Mutating a nanobody against a bacterial exonuclease domain-containing protein

The surface that our nanobody covered had two neighbouring parts: strands displaying a tryptophan, a tyrosine and a glutamate, and a stretch of helix and loop offering a phenylalanine, acidic side chains and exposed backbone. It belongs to a bacterial exonuclease domain-containing protein, of which we may be seeing only one domain. Every structure and effect here was predicted, and none was measured.

The target: MRQIVLDTETTGLEADQGHRIIEIGCLELKDRRQTGHNFWHYLNPDREIDAGAIAVHGLTNEFLADKPRFSMLAKELWDYLAGA

The starting nanobody: QVQLVESGGGLVRTGGSLRLSCAASGSVSSEALWKWYRQAPGLQREWIATIEGSGKVNYASSVEGRFTGSRENEETVYLYLNNLEPEDTAVYYCEVRDVEAAQSYWGQGTQVTVSS

Folding the sequences together gives this model.
Amino acid sequence: MRQIVLDTETTGLEADQGHRIIEIGCLELKDRRQTGHNFWHYLNPDREIDAGAIAVHGLTNEFLADKPRFSMLAKELWDYLAGA
Amino acid sequence: QVQLVESGGGLVRTGGSLRLSCAASGSVSSEALWKWYRQAPGLQREWIATIEGSGKVNYASSVEGRFTGSRENEETVYLYLNNLEPEDTAVYYCEVRDVEAAQSYWGQGTQVTVSS
Repeated sequence: MRQIVLDTETTGLEADQGHRIIEIGCLELKDRRQTGHNFWHYLNPDREIDAGAIAVHGLTNEFLADKPRFSMLAKELWDYLAGA
Repeated sequence: QVQLVESGGGLVRTGGSLRLSCAASGSVSSEALWKWYRQAPGLQREWIATIEGSGKVNYASSVEGRFTGSRENEETVYLYLNNLEPEDTAVYYCEVRDVEAAQSYWGQGTQVTVSS
């Protein structure tokens, strides 16, 4: 049975503030064992990251400036999740 | 499979300096992020600095101007702790986030104790 463990980091923690994902980590498990076929990317949020969030994860707008935006990665993420 | 070992901790007086190192036992991607954290007794682990593959360093506001991170090579980074205060007393940890390998590693930590 294929399972995906998903974790993300965001621009901030408060709901309804338009926060965006800046890091996506997916670990693939098959029969409860890691396969090593993982999906892990940083994303350019195209907005400022809250200081409180930086204090937790240490990711800055400068570091993320040359990373793809979510729209550029969405199909690849979809294909990964679907098992293609 | 990669092991991280922090070293360079010790006991110093207020105003003193230390150099911490974090060394990997094997290959880490050149674009991996090397992060320093610290944890004082009874407190949550606190992010201190991130060292990028390029050598660029970002700091938590609590240590900016006093701590300096640097990249020695692909397997070793340093954290220079200057103007130390008792509040800097903690176990300092190194984490490597290797996105290309989709792996992260943690060291066991090195103790820093700052006496008044």

Numbering runs sequentially along each chain, with no antibody scheme, and residues are the nanobody's unless assigned to the target.

At the start, CDR3 covered the strands. R97 formed a salt bridge with target E23, V99 lay against target W40 and Y42, and A102 met target N38 and W40. In CDR1, L33 touched target Y42 and F63, while K35 hydrogen-bonded to the backbone of target H57. Framework W47 rested on target I54, A55 and G58. In CDR2, T50 hydrogen-bonded to the backbone of target G58, E52 leaned on target F63, K56 paired with target E62, and N58 touched target T60. Each design was built on the running best and compared with it.

Design 1. E52Y was predicted to be deleterious. The glutamate had rested against target F63, where an aromatic partner might seem attractive. Tyrosine may have been too bulky, but the variant could not be placed reliably, so that remains a guess.

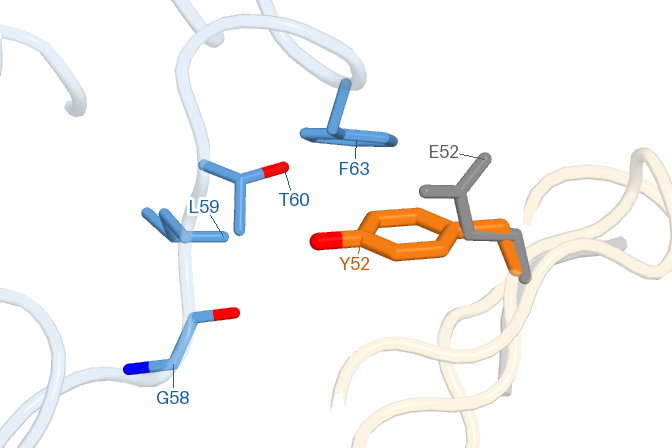
E52Y overlaid on the earlier pose near target T60 and F63, with the old side chain gray, the new one orange and target residues blue. Here and below, any dashes link polar atoms that lie close in one sampled model; some don't hold up in repeat predictions, and the text doesn't count them.

Design 2. For L33M/K35N, in CDR1, the prediction was deleterious. L33 had touched target Y42 and F63, and K35 had reached the backbone of target H57. Asparagine may be too short for that hydrogen bond, although the new contacts were uncertain.

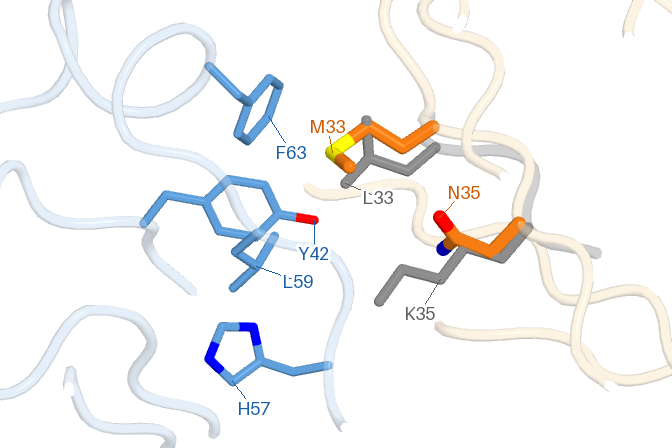
L33M/K35N with target Y42, H57 and F63.

Design 3. L33H/K35R/E52T was also predicted to be deleterious. It altered side chains lying against target F63 along with the one bonded to target H57. No dependable arrangement emerged, and we cannot blame any one mutation.

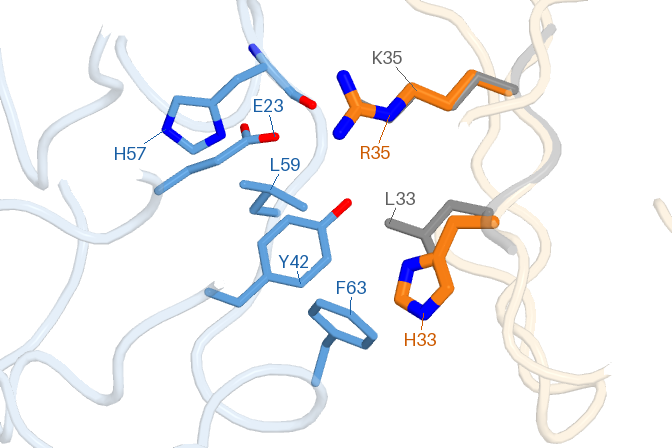
L33H/K35R overlaid on the earlier pose, with target Y42, H57 and F63.

Design 4. V99L, in CDR3, came out neutral in the prediction. Leucine kept the hydrophobic character of the valine that had met target W40 and Y42. Its own placement was unclear, and the extra carbon brought no evident advantage.

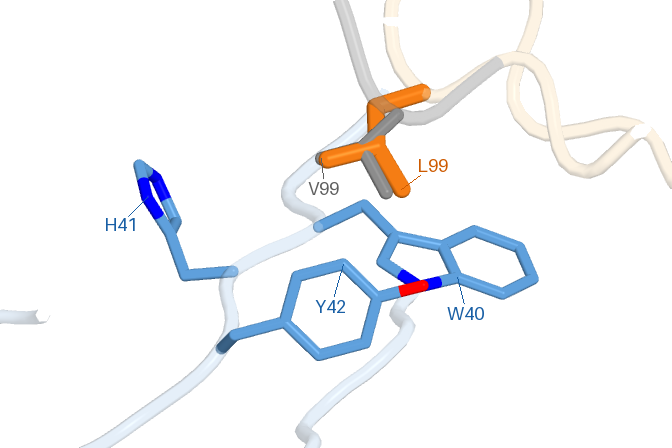
V99L beside target W40 and Y42.

Design 5. Together, K35V/E52Y/K56N were predicted to be deleterious. Valine cannot make lysine's hydrogen bond to target H57, asparagine cannot form a salt bridge with target E62, and E52Y had already fared poorly alone. Without a trustworthy structure, all remain possible causes.

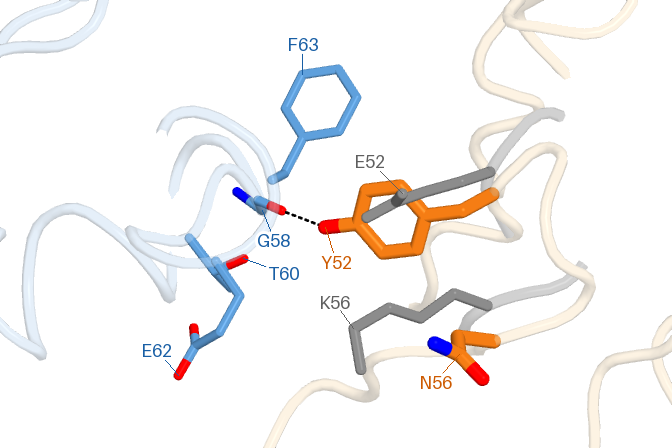
E52Y/K56N with target T60, E62 and F63.

Design 6. N58F/R97Q/V99P was predicted to be neutral. Position 58 moved its contact from target T60 to E62 and F63, while W47 picked up target T60. Q97 exchanged the salt bridge for contact with target W40 and a hydrogen bond to target Y42, and P99 kept only target W40. Gains and losses may have cancelled.

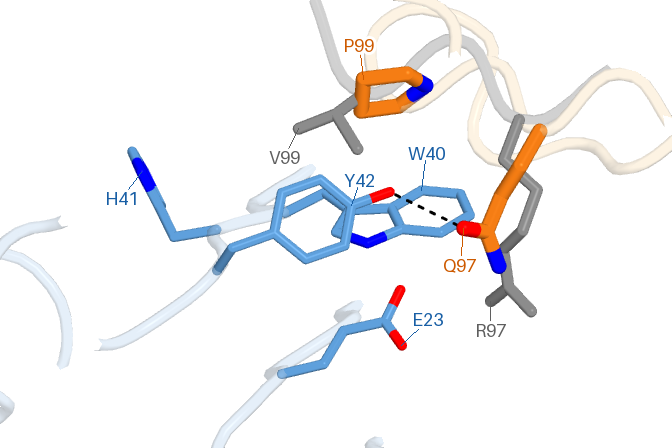
R97Q/V99P with target E23, W40 and Y42.

Design 7. R97N alone had a neutral predicted effect. The salt bridge to target E23 disappeared, and asparagine settled against target W40, suggesting that the charge pair was dispensable here. The starting nanobody remained the running best.

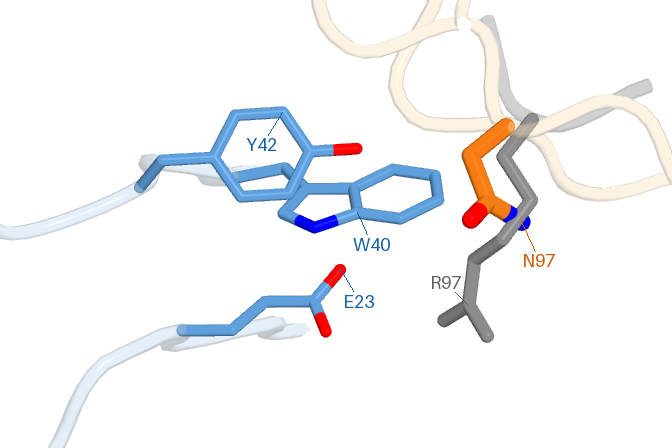
R97N near target E23, W40 and Y42.

Design 8. D98Y/S104F, in CDR3, was predicted to be deleterious. D98 had made no lasting contact, and S104 had only grazed target W40. The new rings could not be located with confidence, so the contacts leave this result unexplained.

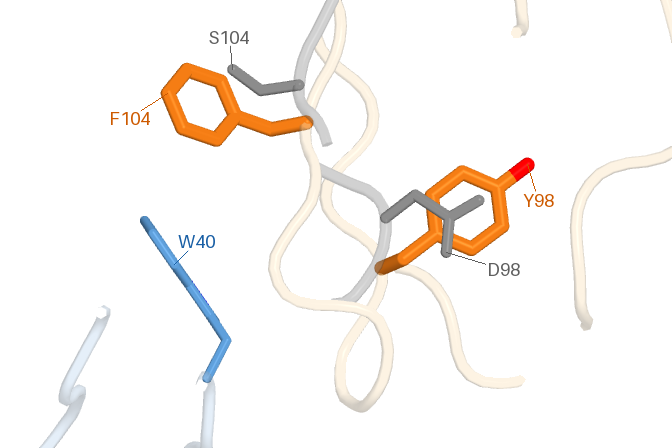
D98Y/S104F with target W40.

Design 9. N58H, in CDR2, was predicted to be beneficial and became the running best. Asparagine had simply touched target T60. Histidine kept that contact, added a hydrogen bond to it, and reached target E62 and F63. A polar ring, able both to pack and to bond, plausibly suited this mixed patch.

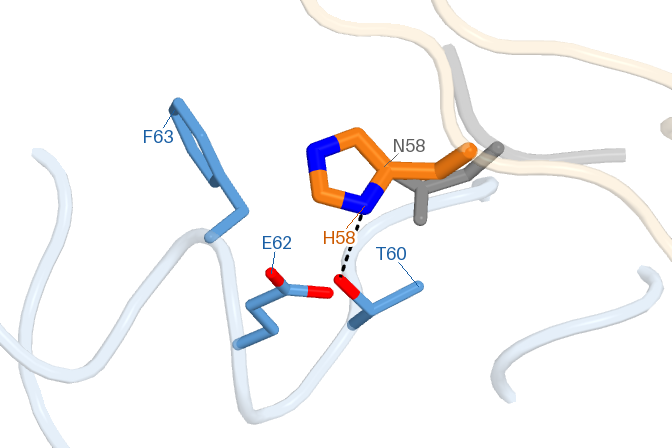
N58H with target T60, E62 and F63.

Design 10. With T50Y/E52M, the prediction was strongly deleterious. T50 had bonded to the backbone of target G58, and E52 had met target F63. Tyrosine may have crowded that close approach, but no reliable complex was available to show it.

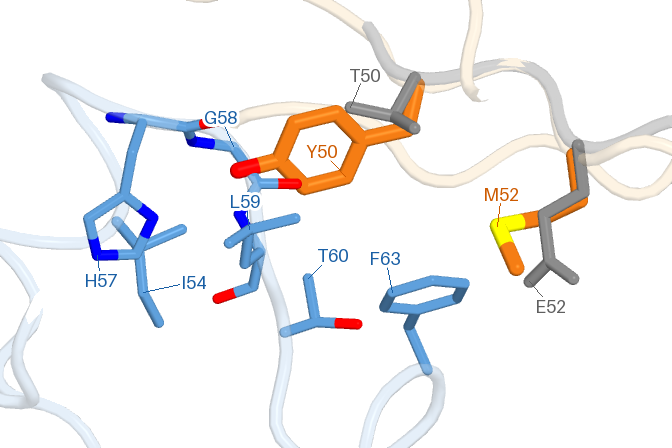
T50Y/E52M overlaid on the earlier pose, with target G58, T60 and F63.

Design 11. L33R/Q103D was predicted to be strongly deleterious. Leucine had lain against target Y42 and F63, whereas Q103 had just brushed target Q34. A long, positive side chain may fit poorly at 33, though the new geometry was uncertain and neither mutation was tested alone.

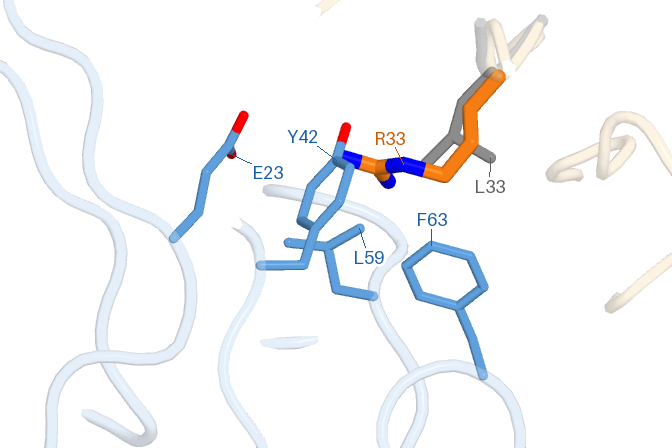
L33R overlaid on the earlier pose, near target Y42 and F63.

Design 12. T50H/A102Q likewise had a strongly deleterious predicted effect. Both mutations enlarged small residues, one by target G58 and the other against target N38 and W40. Crowding is a reasonable inference, although the new contacts were unresolved.

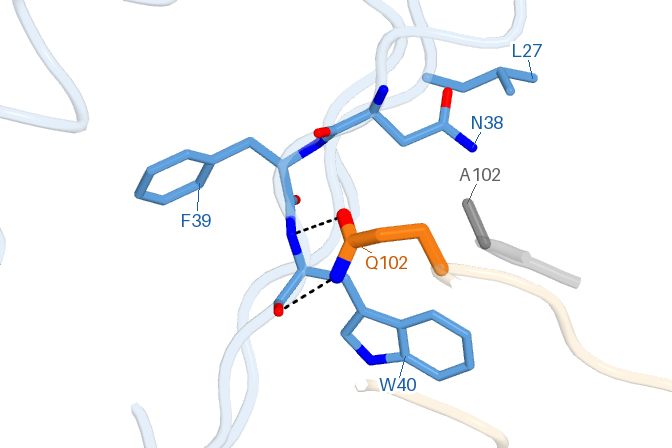
A102Q with target N38, F39 and W40.

Design 13. L33D/V99T was predicted to be beneficial, and both mutations were carried forward. D33 kept target F63 but lost target Y42, while T99, shaped much like valine, retained target W40 and Y42. Elsewhere, W47 traded target A55 for H57 and T60, and T50 gained target F63. The hydrogen bonds from T50 to target G58 and from H58 to target T60 were lost. The benefit may reflect this broader resettling, and neither mutation can claim it alone.

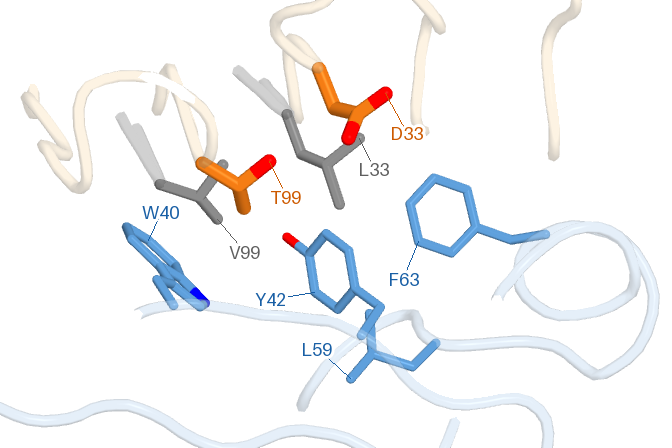
L33D/V99T with target W40, Y42 and F63.

Design 14. For K56R/A102T the prediction was beneficial, giving a new running best. K56 by then scarcely reached target E62, and arginine restored both close contact and the salt bridge. A102 had been touching only target N38; threonine added a hydrogen bond to it and reached target W40. Either mutation, or both, could have helped.

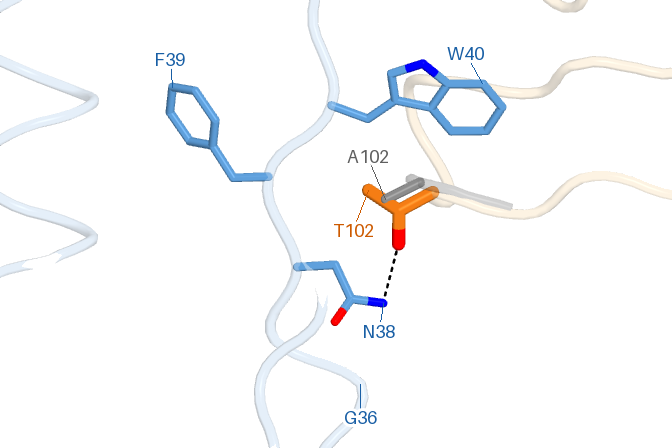
A102T beside target N38 and W40.

Design 15. R56E/D98H was predicted to be strongly deleterious. The salt-bridge partner of target E62 became an acid itself, while D98 had only skimmed target W40. Charge repulsion is the likelier explanation, though the variant had no dependable placement.

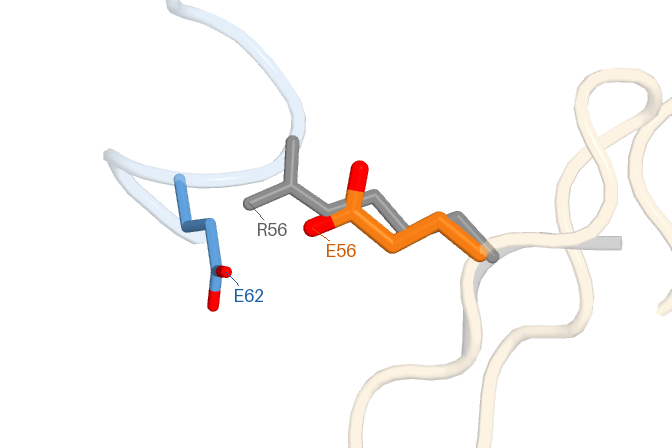
R56E overlaid on the earlier pose, with target E62.

Design 16. A strongly deleterious effect was predicted for T50N/R97L. T50 had contacted target F63, and R97 target E23 and W40; their replacements could not be placed. Since losing the salt bridge had been tolerated earlier, suspicion falls partly on position 50.

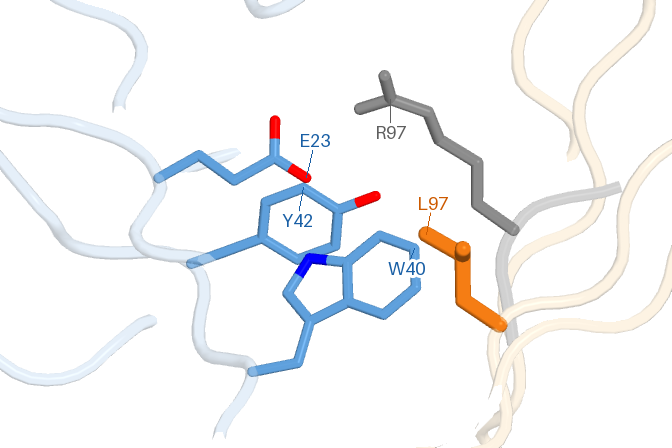
R97L with target E23, W40 and Y42.

Design 17. W34M, in CDR1, was predicted to be strongly deleterious. W34 had no persistent target contact, and the variant gave no convincing complex. This position usually points into a nanobody's core, so tryptophan may have supported its neighbours D33 and K35.

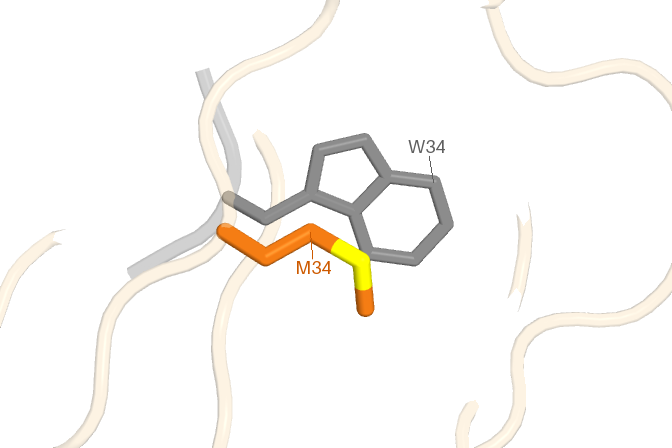
W34M, with no target residue near enough to draw.

Design 18. T50Y/H58R/R97T came out strongly deleterious in the prediction. The old residues had engaged both parts of the site, through target F63, E62, E23 and W40. The new contacts were unclear, but once again a design that replaced T50 fell far behind.

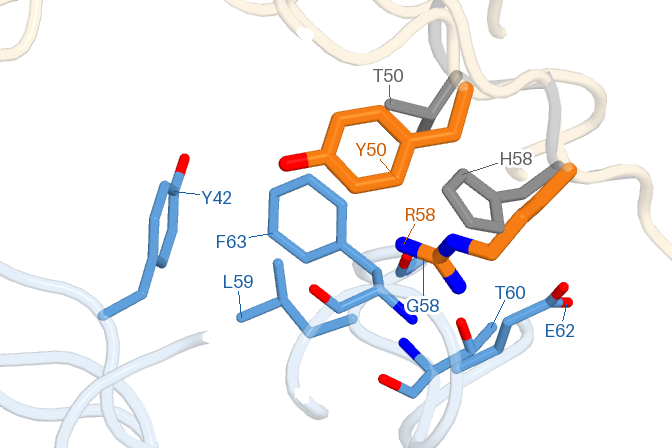
T50Y/H58R overlaid on the earlier pose, with target T60, E62 and F63.

Design 19. V28I/E31S/E100V was predicted to be beneficial and was kept. None of these CDR1 and CDR3 positions made sustained contact before or after, so their contacts do not explain the gain. Removing two negative charges might have eased the approach to an acidic surface, or the loops might have changed shape.

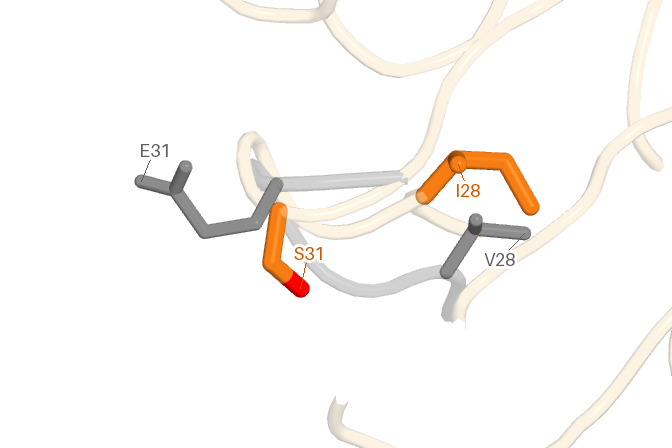
V28I/E31S, with no target residue near enough to draw.

Design 19 was the best overall, carrying V28I/E31S/L33D/K56R/N58H/V99T/E100V/A102T. It was predicted to be far better than the start, with moderate confidence in its modelled interface.

Its sequence: QVQLVESGGGLVRTGGSLRLSCAASGSISSSADWKWYRQAPGLQREWIATIEGSGRVHYASSVEGRFTGSRENEETVYLYLNNLEPEDTAVYYCEVRDTVATQSYWGQGTQVTVSS

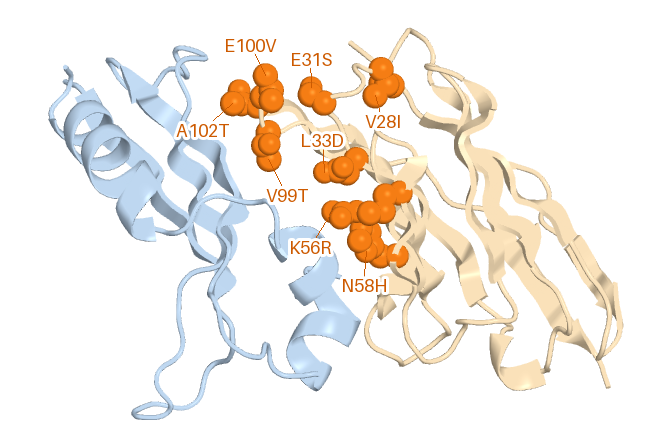
The whole final complex, with the target pale blue, the nanobody pale orange and side chains that differ from the start as orange spheres.

So what does this target want? Over its helix and loop, the predictions favor a polar ring at 58 against target E62 and F63, with D33, T50 and E52 also gathered around that phenylalanine. They favor a positive residue at 56, where arginine paired with target E62 and, in the final model, with target D66 instead. The best design also kept K35 bonded to the backbone of target H57, and the broad ring of W47 across target I54, H57, G58 and T60.

Over the strands, the predictions favor designs with compact threonines at 99 and 102, against target N38, W40 and Y42, although each arrived with another mutation. R97 retained its salt bridge to target E23, but asparagine did about as well in the starting nanobody.

The predictions argue against tyrosine at 52 and methionine in place of W34. On the less direct evidence of combined mutations, they also discourage replacing T50 or K35, or putting arginine at 33 or an acid at 56.